# Nanobody variants against a bacterial HD domain-containing protein

The target was an HD domain-containing protein from bacteria: MTLERAIAIAAEAHAGQKDRAGAPYILHPIRLMIQMDSENAMMAAVLHDVVENSVWTLDDLRKEGFSNEVLNAVDSLTHRDKEGEDYWDYIQRTKSDPIAIKVKLADLEDNLNPDRLNEVTEKDEKRFDRYRKAQEMLL

The starting nanobody, numbered sequentially along its chain: QVQLQESGGGLVQAGGSLRLSCAASGSVSSIVAMGWYRQAPGKQREFVAISVRSDPDYAGSVKGRFTISRDNAKNTVYLQMNSLEPEDTAVYYCNVVLRFSDYWGQGTQVTVSA

Structure prediction before any mutation:
């Protein structure tokens, strides 16, 4: 409902999670949030991985009182990997929501930042190629 | 800031066609995407079509009937709507996406009579 509540949920949901360089995972959604220029986009950015990477559900977020604008964006940003959704179909689905487009572009840019890695492996290079292709689909 | 001017809506009989346009002005040098959304009474706003640099994309319900196009020199997006059905009746909204912000038009009514 408030930006502060969205930040608190994201911090709780990502507690103890680390990125590939060992930094607290919560720093990633925070970096995305501070780039957005509306409260709804900020809330969607900070929450964007909460459903994908925690026990929180969209129904849980709805019960917290987040607007349909925020909930629709988070839904569009949540890859349905457990349901077998193809990554490219997921990227196409993000095009349907204007907040999702902005957040996903920021997400891809942050994930392509080499400073978030200790050592770049062959798997990292393949992941980066996928992210660059996803950028092209959204730009 | 970006200002949007929508036009082209109206009343048409089923099977007919309309062309919507949306011209963006103001700080338009950084537009990422331009698209169309619609909202029928009592329903949530739904995606119709979007023009990004690489490929357009469409909602399944309009694919093959609607065509989005974009004139980048004029910062204008168009929606050609063919084979209109009463179910296409809605307010159609233009949306323009920049890197960190997006803007909505005021909407234009499309009414398709049986």
């Amino acid at each position: 409902m408030t930006l502060e509540r969205a930040i608190a949920i994201a911090a709780e949901a990502h507690a103890g999670q680390k990125d590939r360089a060992g930094a607290p995972y919560i720093l990633h959604p925070i970096r995305l949030m501070i780039q957005m220029d509306s409260e709804n986009a900020m809330m969607a950015a900070v929450l964007h991985d909460v459903v994908e990477n925690s026990v929180w559900t969209l129904d849980d977020l709805r019960k917290e009182g987040f607007s349909n604008e925020v909930l629709n964006a988070v839904d569009s940003l949540t890859h349905r990997d457990k349901e077998g959704e193809d990554y490219w179909d997921y990227i196409q689905r993000t095009k349907s929501d204007p907040i999702a487009i902005k957040v996903k572009l920021a997400d891809l840019e942050d994930n392509l930042n080499p400073d978030r890695l200790n050592e770049v492996t062959e798997k990292d290079e393949k992941r980066f190629d996928r992210y660059r292709k996803a950028q092209e689909m959204l730009l | 800031q970006v200002q949007l001017q929508e036009s082209g809506g109206g009343l048409v009989q089923a099977g007919g066609s309309l062309r919507l346009s949306c011209a963006a002005s103001g700080s338009v040098s950084s537009i990422v995407a331009m698209g169309w959304y619609r909202q029928a009474p009592g329903k949530q706003r739904e995606f119709v079509a979007i023009s990004v640099r690489s490929d357009p994309d469409y909602a399944g319900s309009v694919k093959g009937r609607f065509t989005i196009s974009r004139d980048n020199a004029k910062n204008t997006v168009y929606l050609q709507m063919n084979s209109l059905e009463p179910e296409d009746t809605a307010v159609y909204y233009c949306n323009v996406v920049l890197r960190f912000s997006d803007y909505w038009g005021q909407g234009t009514q499309v009414t398709v009579s049986a």

All structures and binding effects here are model predictions, so experiments might show something different.

## R53→G

In the binder's CDR2, R53 packed against the target's last residue, L139, and shared a backbone hydrogen bond with it. The R53→G substitution was predicted to enhance affinity, and this variant replaced the starting design as the incumbent.

G53 lost the packing but kept the hydrogen bond, which needs no side chain, and the binder's D55 gained a backbone hydrogen bond to target K95. Removing the long arginine probably let the loop settle more comfortably.

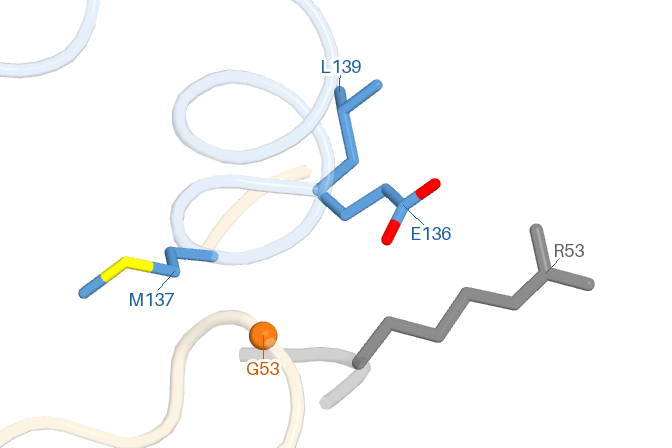
R53→G near target E136, M137 and L139, with the old side chain in gray, the new one in orange and target residues in blue. These views use one predicted model apiece and draw its polar contacts as dashes; only those that persist from model to model count as bonds in the text.

## L98→Q + F100→R

Both positions lie in CDR3. L98 only grazed target K102, while F100 packed against target Q35 and made a backbone hydrogen bond with target D37. Modeling suggested that the binder lost affinity with this pair, so the incumbent stayed.

Q98 remained peripheral. R100 hydrogen-bonded to target Q35 and formed a salt bridge with target E109, but lost the backbone bond to D37. The binder's D102 came close to that same aspartate, and the hydrogen bonds from binder G53 and D55 disappeared. Charge repulsion and lost bonds may have outweighed the new salt bridge.

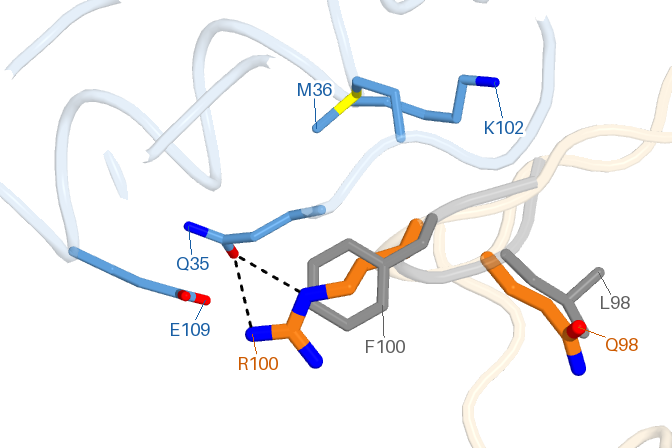
L98→Q + F100→R with target Q35, M36, K102 and E109.

## L98→N + F100→W

These changes put a short amide at the binder position skimming target K102 and a larger ring at the one against target Q35 and D37. For predicted binding, the pair was strongly detrimental and was discarded.

No reliable binding arrangement emerged. Tryptophan may have been too bulky, but the asparagine could also have been responsible.

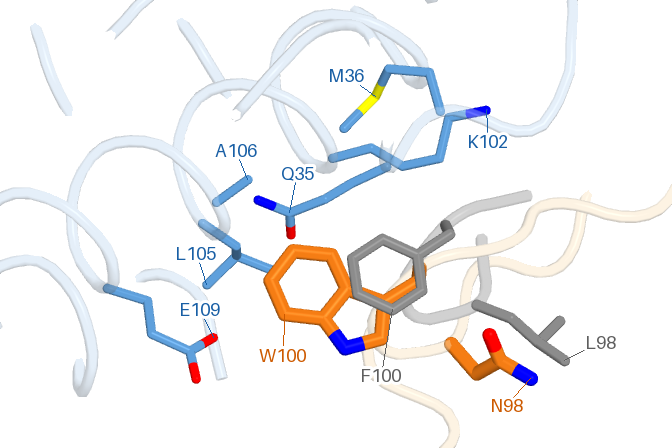
L98→N + F100→W with target Q35, M36, K102, L105 and E109.

## V52→I + L98→Q

The binder's V52, in CDR2, rested against target K95 and L138, while its L98 had only marginal contact with target K102. The computed verdict was beneficial, and this variant became the incumbent.

I52 kept both contacts and also reached target I101, while Q98 stayed at the margin. The hydrogen bonds from binder G53 and D55 were lost, so the gain did not depend on them. Better filling of a hydrophobic patch by isoleucine's extra carbon seemed the likeliest explanation, though neither change was tested alone.

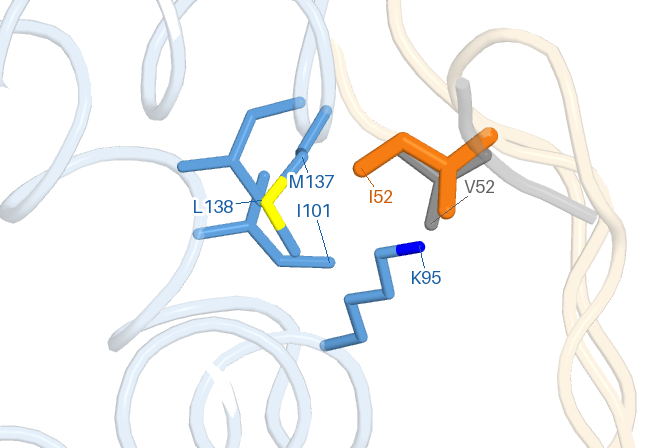
V52→I with target K95, I101, M137 and L138.

## G53→V + Y103→R

The binder's G53 lay lightly against target E136, M137 and L139, and Y103 in CDR3 just brushed target D37. The double substitution was predicted to reduce affinity sharply and was not kept.

The model could not place this variant with confidence. A branched valine might have crowded the end of the target chain, but its effect could not be separated from the arginine's.

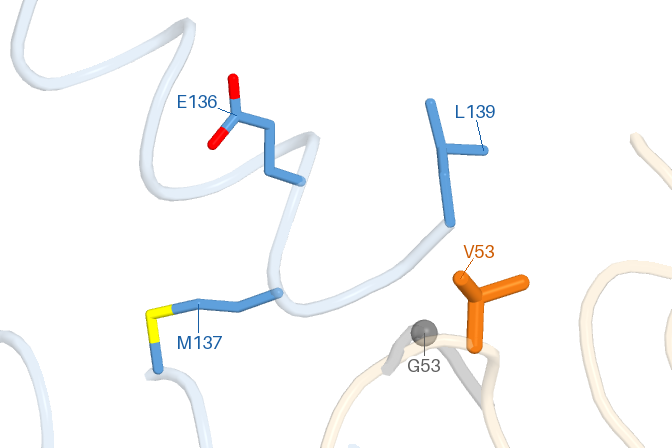
G53→V with target E136, M137 and L139.

## R99→W

R99 in the binder's CDR3 formed a salt bridge with target E109. Modeling suggested that, upon R99→W, the binder suffered a large loss of affinity, so the arginine stayed.

There was no trustworthy complex to inspect, but this loss belonged to a single change. Tryptophan cannot supply a positive charge to pair with the glutamate, and its rigid bulk may have added to the problem.

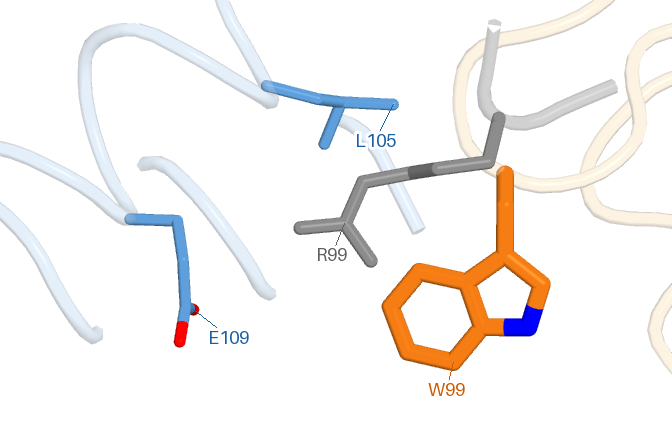
R99→W with target L105 and E109.

## G53→R + F100→G

This variant restored arginine where the binder's G53 skirted the target's C-terminus, and removed the F100 ring that lay against target Q35. For binding, the combination was predicted to be highly detrimental, and it was dropped.

No dependable pose was found. Arginine had already fared worse than glycine at position 53, and glycine at 100 would remove packing and might loosen CDR3, so both could have contributed.

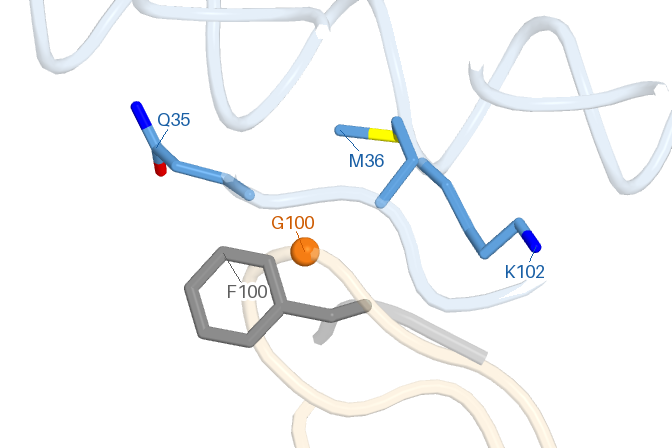
F100→G with target Q35, M36 and K102.

## I50→N

In the incumbent, CDR2 residue I50 made only glancing contact with target K95 and I101. The predicted effect of I50→N was inconsequential, and isoleucine was retained.

N50 hydrogen-bonded to the backbone of target K95, and the binder's D57 picked up packing against that lysine. The new bond perhaps only repaid the cost of taking a polar group out of water.

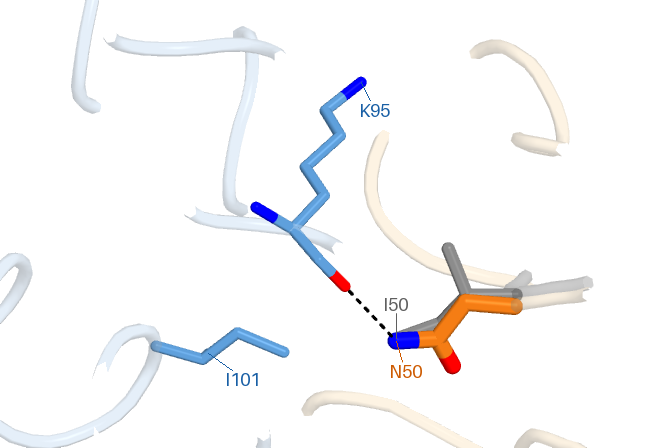
I50→N with target K95 and I101.

## V97→L + S101→H

Within CDR3, V97 sat against target P98, I101 and K102, while S101 lay at the fringe of target D37 and K102. These substitutions reduced predicted affinity and were not carried forward.

L97 kept target I101 and K102 but lost P98, and H101 packed against target D37. The binder's N95 also lost target P98, its I52 lost target I101, and its Y37 lost a hydrogen bond to the backbone of target S96. New contacts with target L139 and K95 evidently did not compensate. The larger side chains may have shifted the binder off the patch around the proline.

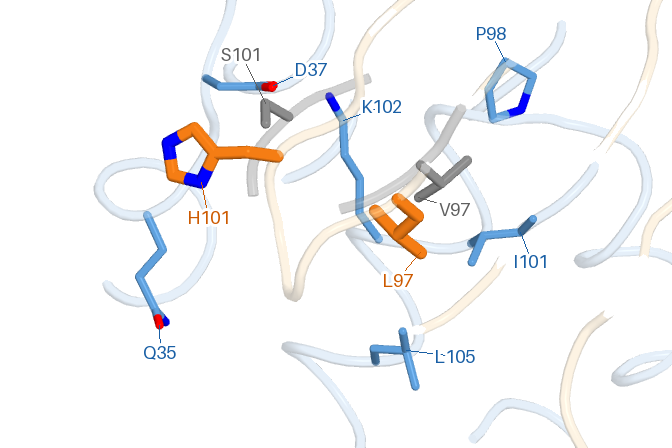
V97→L + S101→H with target D37, P98, I101 and K102.

## F100→R + Y103→W

The binder's F100 still packed on target Q35 and bonded to the backbone of target D37, which the binder's Y103 scarcely reached. Modeling suggested that the binder gained affinity with this pair, making it the new incumbent.

R100 kept the Q35 packing and the D37 backbone bond, added a salt bridge to D37, and hydrogen-bonded to the backbones of target I34 and Q35. The binder's S101 also hydrogen-bonded to D37. Binder D102 lost its packing against target K102 but kept their salt bridge, and W103 made no persistent contact.

Arginine suits an acidic residue flanked by backbone carbonyls, which probably explained the gain. However, in the earlier L98→Q + F100→R variant it had pointed toward target E109 instead, so its value seemed to depend on context, possibly including W103.

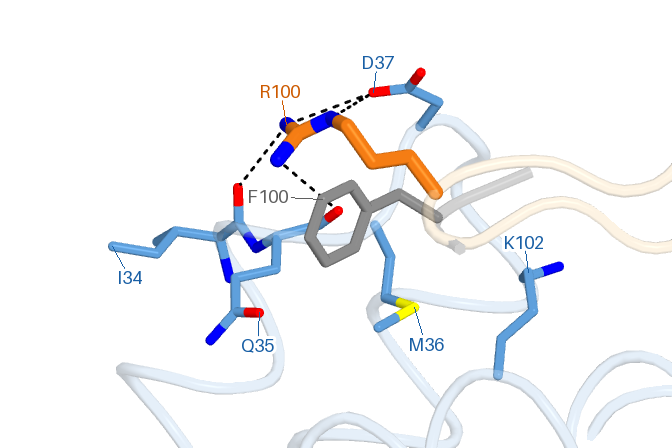
F100→R with target I34, Q35, M36 and D37.

## I52→V + D102→Q

The binder's I52 spanned target K95, I101 and L138, while D102 in CDR3 packed on target P98 and paired with target K102. For modeled binding, these changes were severely detrimental, and the incumbent stood.

The variant had no convincing pose. Valine at 52 had supported a complex in earlier designs, which cast suspicion on the lost charge at 102 without proving it responsible.

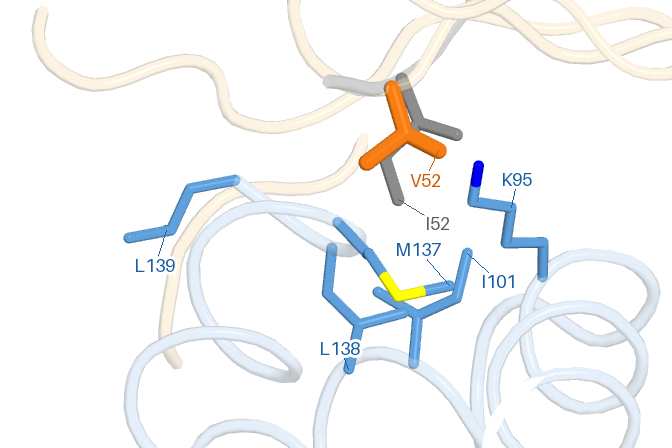
I52→V with target K95, I101 and L138.

## I52→T + R100→F

Here the changes fell on the binder's I52, against target K95, I101 and L138, and its R100, bonded to target I34, Q35 and D37. The computed verdict was strongly detrimental, so neither was kept.

T52 held only L138. F100 kept the Q35 packing and D37 backbone bond but could not replace arginine's side-chain bonds, and binder Y37 lost its hydrogen bond to target S96. The pair apparently weakened both a hydrophobic and a polar anchor.

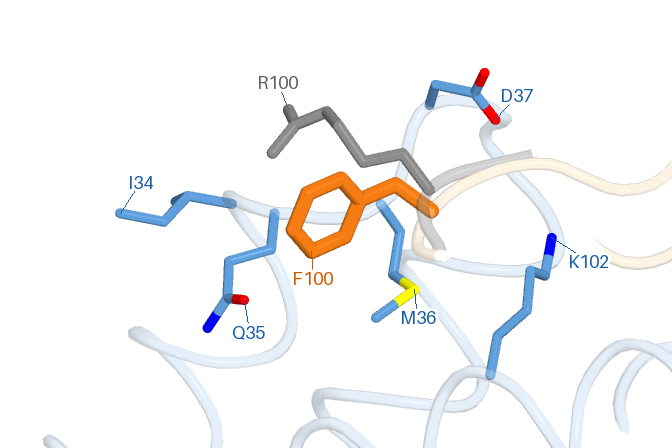
R100→F with target I34, Q35, M36 and D37.

## G53→Y

The binder's G53 made only faint contact with target residues E136 through L139. The G53→Y substitution was predicted to reduce affinity greatly, and glycine stayed.

No credible complex was obtained. Since this was the only change, it strengthened the inference that a large side chain fitted poorly beside the end of the target chain.

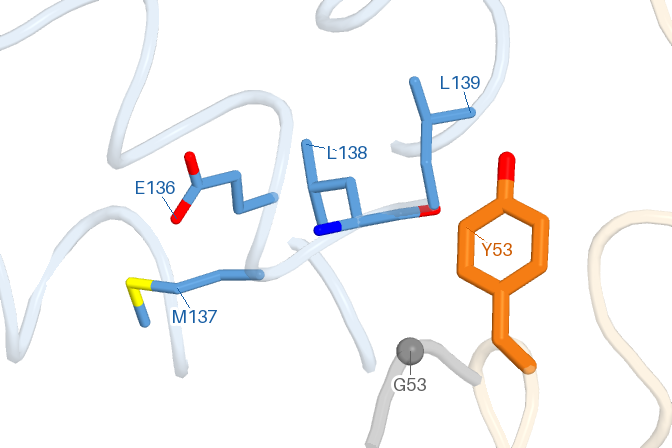
G53→Y laid onto the earlier design's pose, with target E136, M137, L138 and L139.

## I50→R + R99→G

By now the binder's I50 packed against target K95, and its R99 still paired with target E109. Modeling suggested that the binder lost much of its affinity with these changes, which were discarded.

The binding mode became uncertain. Glycine removed the salt-bridging side chain, as R99→W had, while arginine at 50 would bring positive charge near a lysine. Either might have been enough.

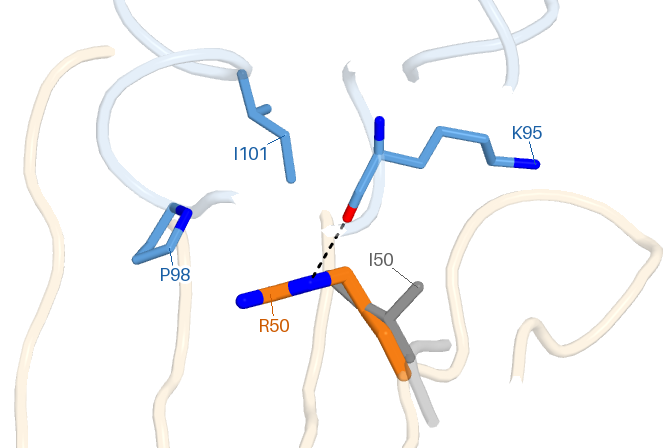
I50→R with target K95, P98 and I101.

## D57→G + S101→Y

D57 in the binder's CDR2 lay against target Q92, and its S101 hydrogen-bonded to target D37. For predicted binding, this pair was very detrimental and was set aside.

The model found no pose it could support. Glycine would give up the Q92 contact, and tyrosine would hold its hydroxyl much farther out than serine, but their separate costs were unknown.

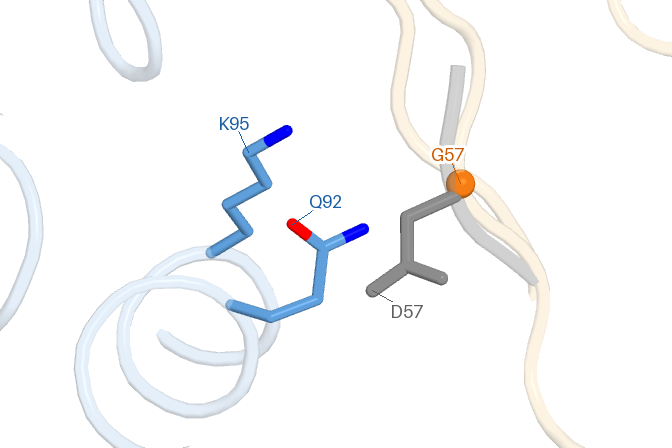
D57→G laid onto the earlier design's pose, with target Q92 and K95.

## G53→A

This change added a methyl group where the binder's G53 lightly met target E136 through L139. Computationally, the verdict was neutral, so the incumbent kept glycine.

A53 packed against target M137, L138 and L139. There seemed to be room for a methyl, although the extra contact brought no clear advantage, perhaps because it was offset by reduced backbone freedom.

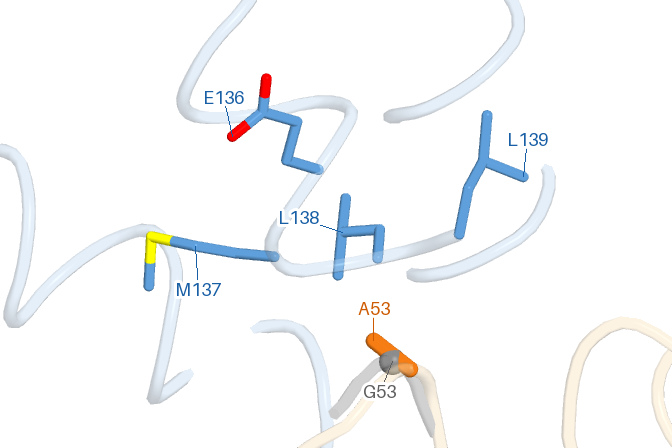
G53→A with target E136, M137, L138 and L139.

## V32→M + S101→H

V32 in the binder's CDR1 packed against target L105, and its S101 donated a hydrogen bond to target D37. The two substitutions were predicted to reduce affinity substantially and were not adopted.

M32 still touched L105, but H101 merely packed against D37. The binder's R100 lost its salt bridge to D37 and its bond to the backbone of target I34. Histidine probably disturbed this polar network, though methionine could not be ruled out.

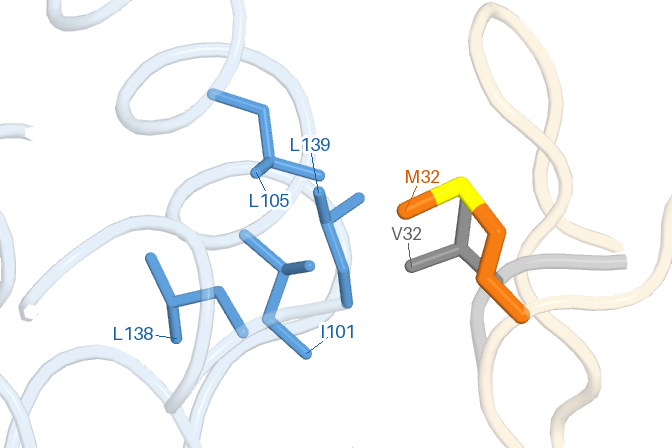
V32→M with target I101, L105, L138 and L139.

## V32→G + I50→E

The binder's V32 and I50 provided nonpolar contacts with target L105 and K95, respectively. Modeling suggested a steep loss of affinity upon changing both, leaving the incumbent in place.

No well-defined complex resulted. Glycine would leave L105 uncovered, and glutamate might have been costly to bury despite the nearby lysine, but neither explanation was isolated.

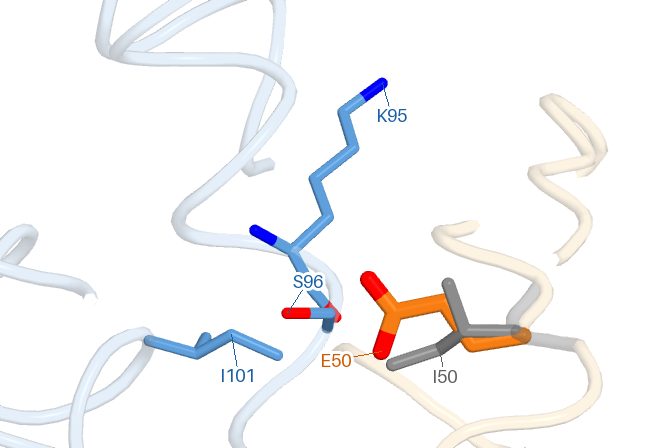
I50→E laid onto the earlier design's pose, with target K95, S96 and I101.

## The final design and what the target wants

The best design carried V52→I + R53→G + L98→Q + F100→R + Y103→W. It had a confidently modeled interface and far better predicted binding than the start.

Final sequence: QVQLQESGGGLVQAGGSLRLSCAASGSVSSIVAMGWYRQAPGKQREFVAISIGSDPDYAGSVKGRFTISRDNAKNTVYLQMNSLEPEDTAVYYCNVVQRRSDWWGQGTQVTVSA

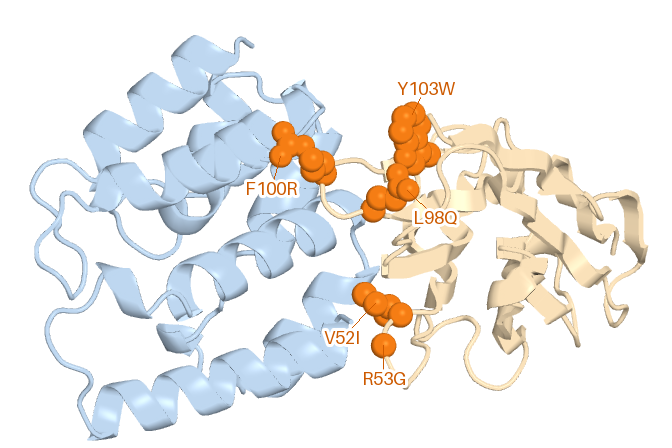
The whole final complex, with the target in pale blue, the binder in pale orange and side chains that differ from the start as orange spheres.

The predictions favored close packing over the target's helical surface. Binder Y37, N95, V97, D102 and W104 surrounded target P98, while binder F47 met target S96 and V32 met target L105. Isoleucine appeared best suited to binder position 52, covering target K95, I101 and L138, and valine remained the choice at 97.

Around that core, they favored complementary charges: binder R99 for target E109, D102 for target K102, and R100, supported by a small S101, for target D37 and the neighboring backbone. Binder position 53 did best with glycine or alanine, and position 50 accepted isoleucine or asparagine. Binder Q98 and W103 had no demonstrated benefit of their own.

The clearest things to avoid were bulk at binder position 53 and replacing R99. Variants that enlarged 101, shrank 52, neutralized 102 or charged 50 also had poorer predicted binding, but those changes always came paired with another, making them weaker warnings.